# Side-chain preferences of a minibinder against a nucleotidyl transferase domain

The target was a polymerase nucleotidyl transferase domain-containing protein, or possibly one domain of it.

Target sequence: MITREQINQVVETIVQNVHPEKVILFGSYANGNPGEDSDLDLLVIKDMPQKRVQRGREIRKFLRGMAIPIDLLVYTPQEIEEWHDTKSAFVTKIVDQGQVLYG

Starting sequence of the 92-residue minibinder: GYKALYNLLVGAAKAGKKDVDEAKRIFAKLAEKVEAGEMDYREVWQNIRYAIKSFFSPEQKATKKAYIKEFERLKAQVNIVDVMRDYLKANQ

In silico complex, binder last:
Amino acid sequence: MITREQINQVVETIVQNVHPEKVILFGSYANGNPGEDSDLDLLVIKDMPQKRVQRGREIRKFLRGMAIPIDLLVYTPQEIEEWHDTKSAFVTKIVDQGQVLYG
Amino acid sequence: GYKALYNLLVGAAKAGKKDVDEAKRIFAKLAEKVEAGEMDYREVWQNIRYAIKSFFSPEQKATKKAYIKEFERLKAQVNIVDVMRDYLKANQ
């Protein structure tokens, strides 16, 4: 299982290298019921020029040596606003109900 | 091939007595994002799973479980890119 110290370490690395507006924890670690093999699920909000499918790779470069199973979603603030009125959208749930770790 | 997945999502909204048009909008938005290369297949599946779950109240646990079981079955059988391409071809 991933520890709180490991979560803090991941967030600090993202903050120092990416300078995001927010980092939000979601999924099983946010809900308090992670399994032994659960990924650390993070939403990173940052205005980045890449298409969304490529943004995770840009951030993952800084996490490569950590041996922590991380699932990254990366949205720009504008994309968050685009989905805001769609209450059943996954990213809207994360923003509304996730645990803010930074920002 | 898109109708099984589409009807599952729309059917979940109906069964949960929620906004069917929201279910349709979610599917359409996801299809557009896949076509534009702006959302990977894992995120698309997460969106559909969450939407299905969101349509049911705690009192509907067994029904929700049946819908999620059918979702997992379809996920194992179809290519989401092909599904979304087929949807766009038929509806735009």

The site on the target comprised a strand bearing Asp71, Leu73 and Tyr75, helical residues including Arg52, Trp83 and Phe90, and a loop from Asp85 to Ala89. The binder met it with helices 2 and 3 and their connecting loop. Each round compared a variant with the incumbent, the best design so far. However plausible, all structures and binding effects described here were computed, not measured.

## The target's loop and strand

Round 1 changed Glu22 to Asp in binder helix 2, where the glutamate hydrogen-bonded to the target's Lys87 backbone and Ser88. If this replacement was made, the binder was predicted to bind worse. The variant could not be placed reliably; perhaps the shorter side chain reached the loop less easily.

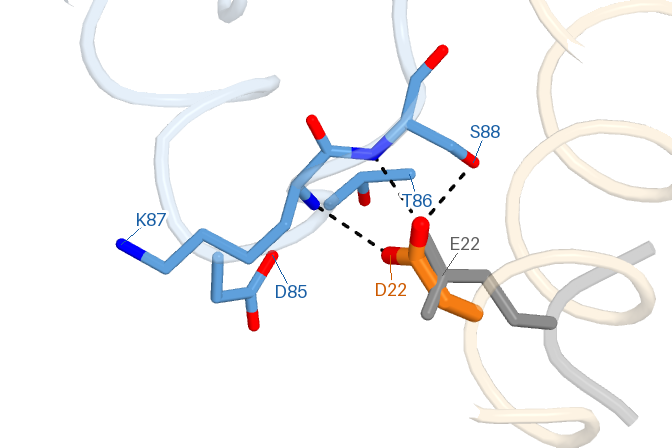
Binder Glu22 to Asp beside target Lys87 and Ser88, with the old side chain gray, the new one orange and target residues blue. Here and below, any dashes link polar atoms that lie close in one sampled model; the description keeps to bonds found in a majority of the models.

Round 2 changed Gln46 to Met in helix 3. The glutamine hydrogen-bonded to target Asp71 and lay against Phe90. Introduced into the binder, methionine roughly conserved the predicted affinity, and the incumbent stayed. Only the Phe90 contact remained, suggesting that the neutral hydrogen bond contributed little.

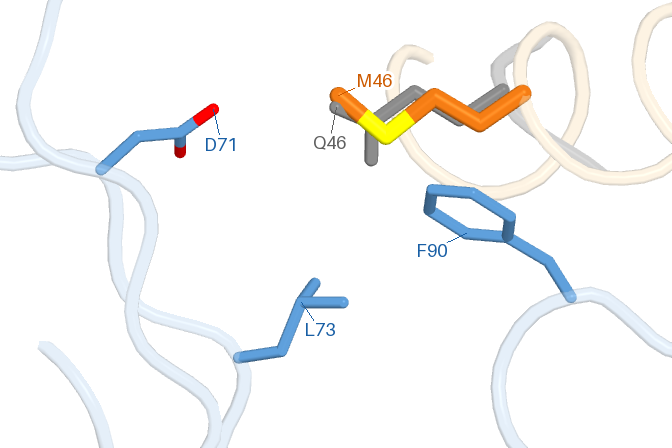
Binder Gln46 to Met, with target Asp71, Leu73 and Phe90.

Round 3 combined Arg42 to Lys, Asn47 to Val and Ser54 to His in helix 3. The arginine paired with target Asp71 near the like-charged Arg60, the asparagine touched target Phe90 and bonded to its backbone, and the serine hydrogen-bonded to target Ser88. With these replacements, the modelled complex seemed far more loosely bound. No dependable arrangement emerged, and no single replacement could be blamed.

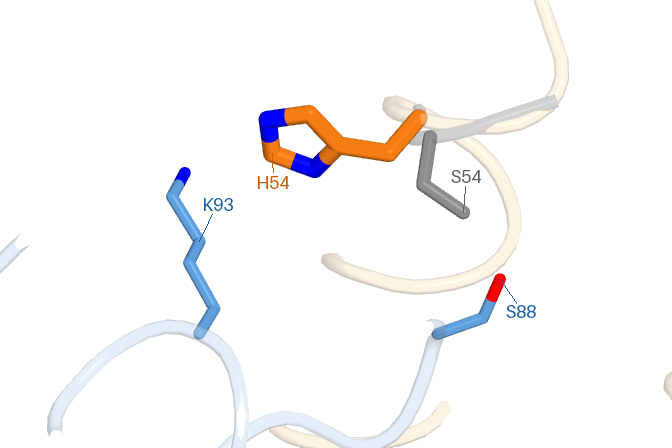
Binder Ser54 to His, overlaid on the earlier pose, with target Ser88 and Lys93.

Round 4 changed Glu43 to Tyr in helix 3. The glutamate formed a salt bridge with target Arg52, rested against Leu73 and Tyr75, and hydrogen-bonded to the latter. Following the replacement, the complex showed greatly impaired predicted binding. Its geometry was uncertain, but a bulky, neutral ring probably could not reproduce the carboxylate's interactions.

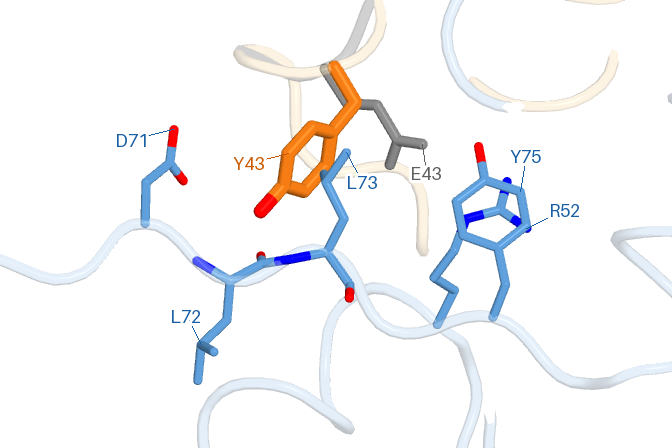
Binder Glu43 to Tyr, overlaid on the earlier pose, with target Arg52, Leu73 and Tyr75.

Round 5 changed Met39 to Arg in the connecting loop, where methionine grazed target Arg52, Val53, Tyr75 and Trp83. If arginine stood here, the binder was expected to bind far worse. No trustworthy placement was obtained, though repulsion from target Arg52 was a plausible cause.

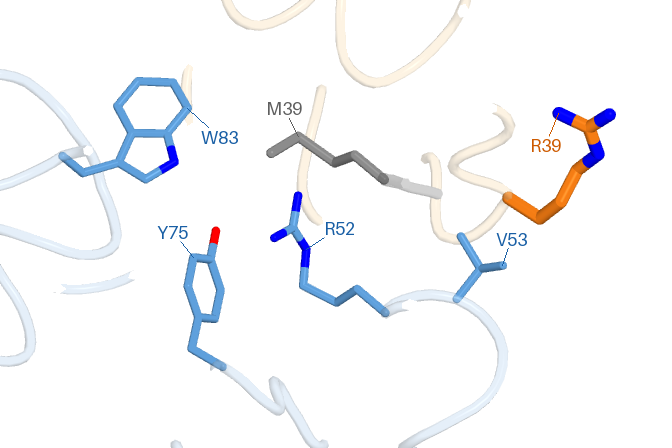
Binder Met39 to Arg, overlaid on the earlier pose, with target Arg52 and Trp83.

Round 6 changed Gln46 to Arg, again replacing the amide that met target Asp71 and Phe90. Once introduced, arginine improved the computed affinity, and this variant became the incumbent. It formed a salt bridge with Asp71 and still lay against Phe90, although binder Asn47 lost its packing on that ring. Pairing opposite charges probably explained the gain.

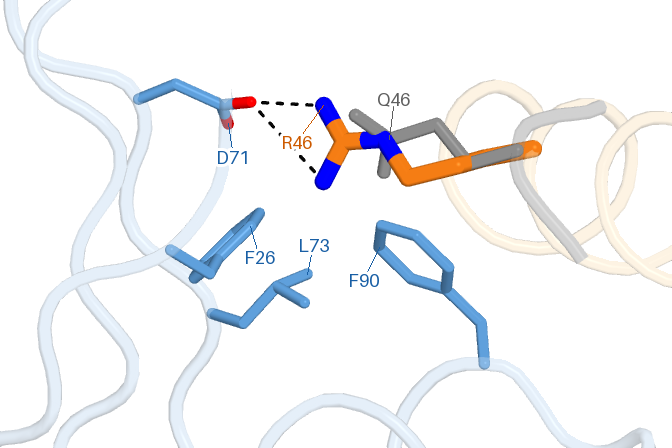
Binder Gln46 to Arg, with target Phe26, Asp71 and Phe90.

Round 7 changed Glu43 to Trp, replacing the partner of target Arg52, Leu73 and Tyr75. With tryptophan, the predicted complex seemed much more loosely bound. Its contacts could not be established; as with tyrosine, added bulk and lost charge might both have mattered.

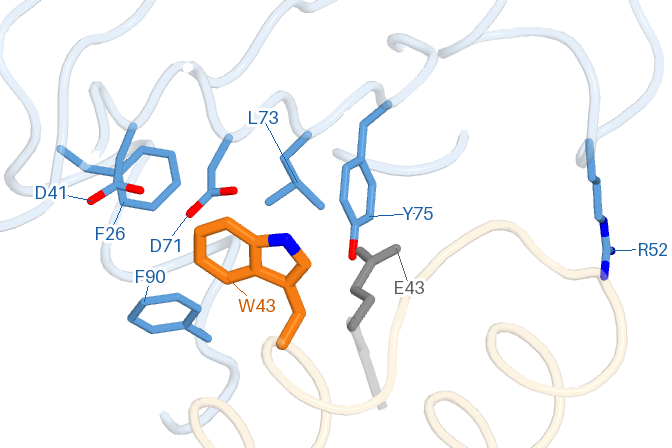
Binder Glu43 to Trp, with target Arg52, Leu73 and Tyr75.

Round 8 changed Arg46 to Ile, where arginine paired with target Asp71 and touched Phe90. Following this replacement, computed binding was severely impaired. Isoleucine kept the Phe90 contact without the salt bridge, implying that hydrophobic contact alone could not match arginine.

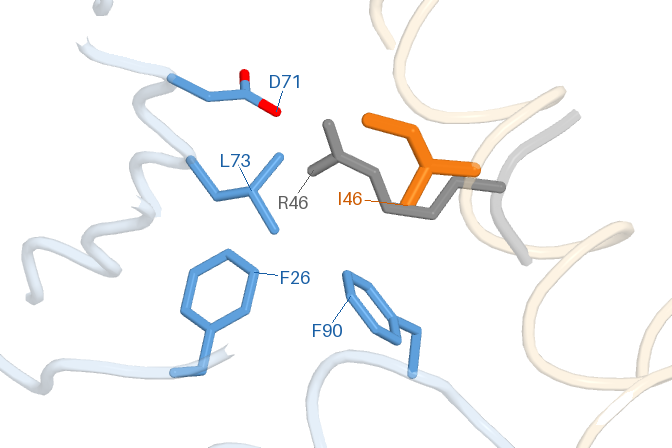
Binder Arg46 to Ile, with target Asp71, Leu73 and Phe90.

## Helix 2 and its neighbours

Round 9 tried Glu22 to Asp in the Arg46 incumbent, whose glutamate touched and hydrogen-bonded to target Ser88. If the side chain was shortened, the binder was predicted to bind worse. Aspartate bonded to target Ser88 and the Lys87 backbone, and binder Phe55 reached Ser88. However, binder Lys33, Arg42 and Tyr50 lost contacts with target Trp83, Asp71 and Ser88 respectively, suggesting a costly shift elsewhere.

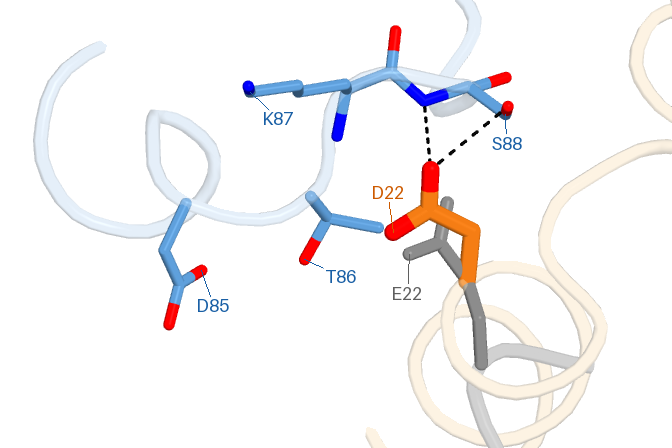
Binder Glu22 to Asp, with target Asp85 through Ser88.

Round 10 combined Lys29 to Leu, Gly37 to Tyr and Arg46 to Asn. The helix 2 lysine bonded to the target's Glu82 backbone and leaned on Trp83, the loop glycine skimmed target Lys51 and Val53, and the arginine paired with target Asp71. With all three, the modelled complex seemed more loosely bound. Leucine retained Trp83, tyrosine only brushed Val53, and asparagine touched Phe90, where binder Asn47 regained its packing. The lost polar contacts offered a likely, though unisolated, explanation.

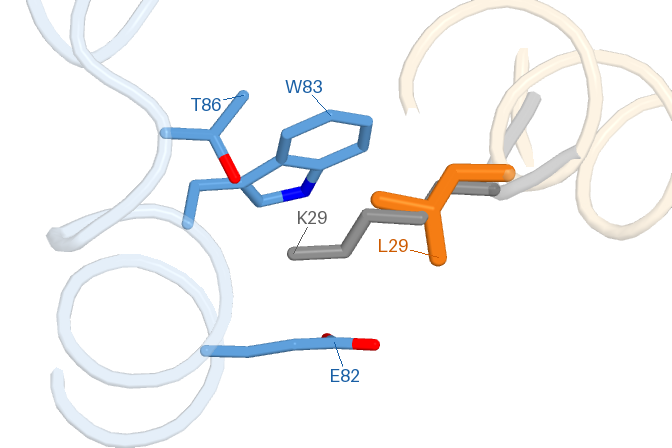
Binder Lys29 to Leu, with target Glu82, Trp83 and Thr86.

Round 11 changed Glu43 to Gln, neutralizing the side chain between target Arg52 and Tyr75. Following this replacement, the complex showed sharply impaired predicted binding. No reliable structure resulted, but because glutamine nearly matches glutamate in size, the carboxylate itself appeared important.

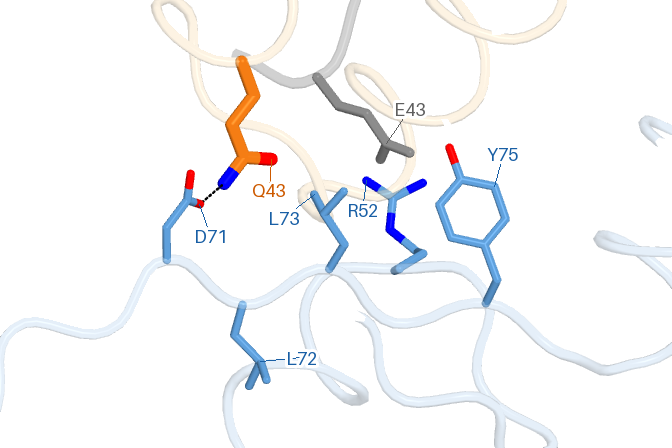
Binder Glu43 to Gln, with target Arg52, Leu73 and Tyr75.

Round 12 changed Lys33 to Asn in helix 2, where lysine formed a salt bridge with target Glu82 and lay against Trp83. Introduced into the binder, asparagine greatly improved the predicted affinity and was carried forward. It hydrogen-bonded to target Arg52. Binder Glu38 gained contacts with target Lys51 and the Arg52 backbone, and binder Ile26 reached target Ala89, although binder Glu43 lost its salt bridge. Exchanging a positive charge near Arg52 for a hydrogen-bond acceptor probably helped.

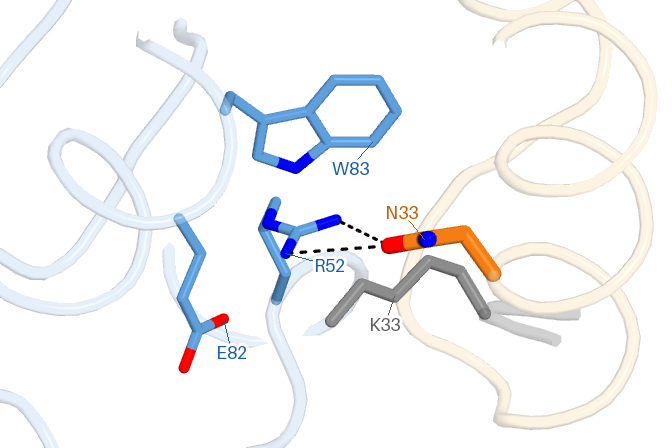
Binder Lys33 to Asn, with target Arg52, Glu82 and Trp83.

Round 13 changed Ile26 to Leu in helix 2, facing target Thr86, Ser88 and Ala89. With leucine, the computed complex seemed about as tightly bound, and the incumbent remained. Leucine touched Thr86 and Ala89 but not Ser88, which also lost its hydrogen bond with binder Ser54. Either aliphatic shape apparently sufficed.

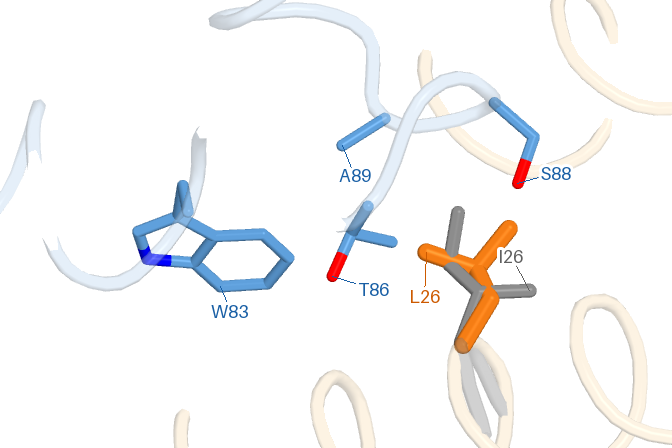
Binder Ile26 to Leu, with target Thr86, Ser88 and Ala89.

## Both helices and the connecting loop

Round 14 combined Lys29 to Asn, Gly37 to Asp and Asn47 to Trp. The lysine engaged target Glu82, Trp83 and Thr86, the glycine grazed target Lys51 through Val53, and the asparagine met target Phe90. Following these replacements, predicted binding was greatly impaired. The binder's position was unresolved. Crowding by tryptophan was conceivable, but the three effects were inseparable.

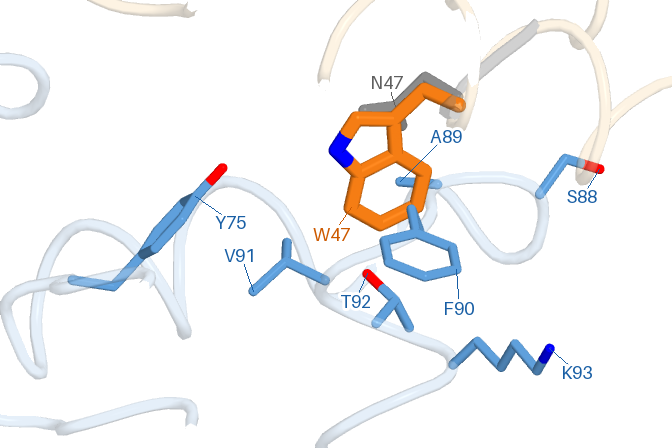
Binder Asn47 to Trp, overlaid on the earlier pose, with target Tyr75 and Phe90.

Round 15 tried Glu22 to Asp in the Asn33 incumbent, whose glutamate bonded to the target backbone at Lys87 and Ser88. If aspartate was substituted, the binder was again expected to bind worse. It bonded only to the Ser88 side chain, and binder Arg46 lost a salt bridge it had acquired with target Asp41. Shorter reach again seemed a liability in these surroundings.

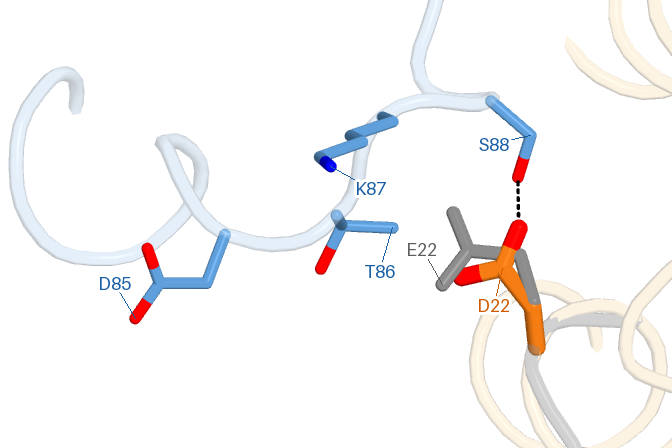
Binder Glu22 to Asp, with target Thr86, Lys87 and Ser88.

Round 16 combined Glu22 to Arg, Glu38 to Asp and Met39 to Leu. Binder Glu22 held target Lys87 and Ser88; in the connecting loop, Glu38 engaged target Lys51, Arg52 and Arg55, and Met39 rested on target Trp83. Introduced together, the replacements severely compromised the computed affinity. Arginine scarcely met the target loop, aspartate lost Lys51 and the Arg55 salt bridge, and leucine retained Trp83. Binder Ile26 also left target Ser88 and Ala89, so several losses probably added up.

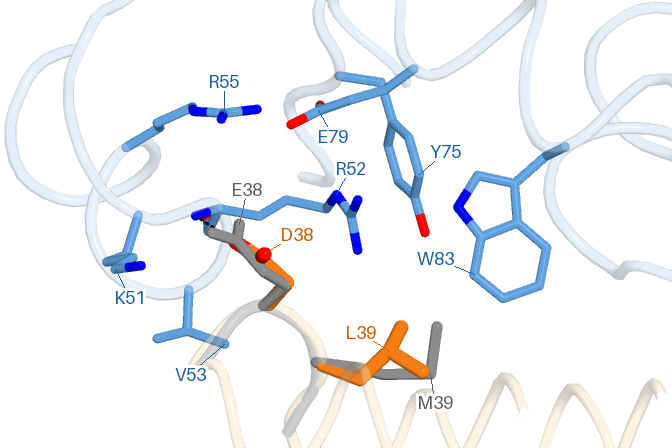
Binder Glu38 to Asp and Met39 to Leu, with target Arg52, Arg55 and Trp83.

Round 17 combined Glu22 to Asp, Ile26 to Leu and Tyr50 to Ser. The glutamate and isoleucine lined the target loop, while the helix 3 tyrosine covered target Ser88, Ala89, Phe90 and Lys93. With these replacements, the modelled complex seemed more tightly bound, and the variant became the incumbent. Aspartate hydrogen-bonded to target Lys87 and Ser88, leucine kept isoleucine's partners, and serine touched Phe90 and hydrogen-bonded to Lys93. Binder Arg25 and Lys29 gained contacts with target Asp85, whereas binder Glu43, Arg46 and Ser54 gave up some of theirs. The smaller serine might have let helix 2 settle closer, suiting aspartate, but no variant isolated it.

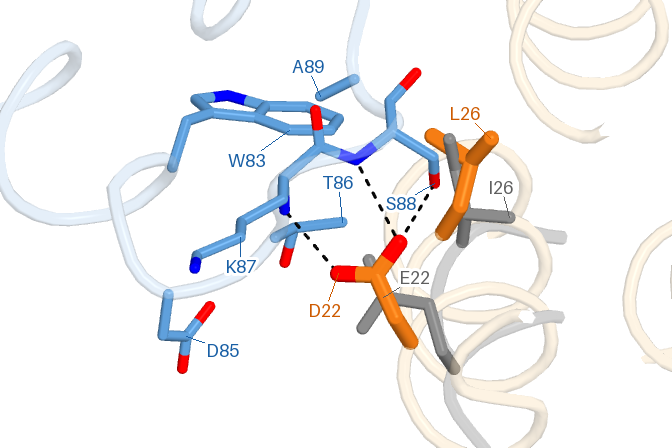
Binder Glu22 to Asp and Ile26 to Leu, with target Trp83 and Asp85 through Ala89.

## The whole interface

The round 17 design was the best overall, ranking far above the start with a confidently predicted interface. It differed by carrying Asp22, Leu26, Asn33, Arg46 and Ser50.

Final sequence: GYKALYNLLVGAAKAGKKDVDDAKRLFAKLAENVEAGEMDYREVWRNIRSAIKSFFSPEQKATKKAYIKEFERLKAQVNIVDVMRDYLKANQ

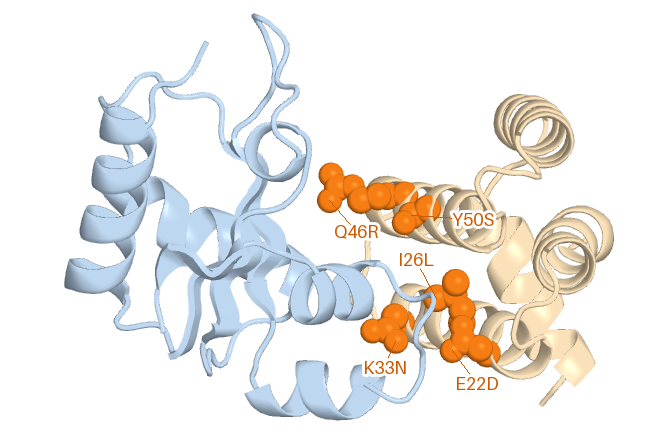
The final complex, with the target pale blue, the binder pale orange and side chains differing from the start as orange spheres.

The predictions favored arginine at binder position 46, against target Asp71 and Phe90, and asparagine at 33, beside target Arg52. They strongly favored glutamate at 43 over amide or aromatic side chains, although those comparisons preceded the loss of its salt bridge. Along the target loop they favored an aliphatic residue at 26 and an acid at 22, with aspartate preferred only alongside binder Leu26 and Ser50.

They disfavored arginine at 39 and giving up the charge at 46. Binder Lys29, Gly37, Glu38 and Asn47 seemed best retained, though more tentatively, since they were replaced only in combinations.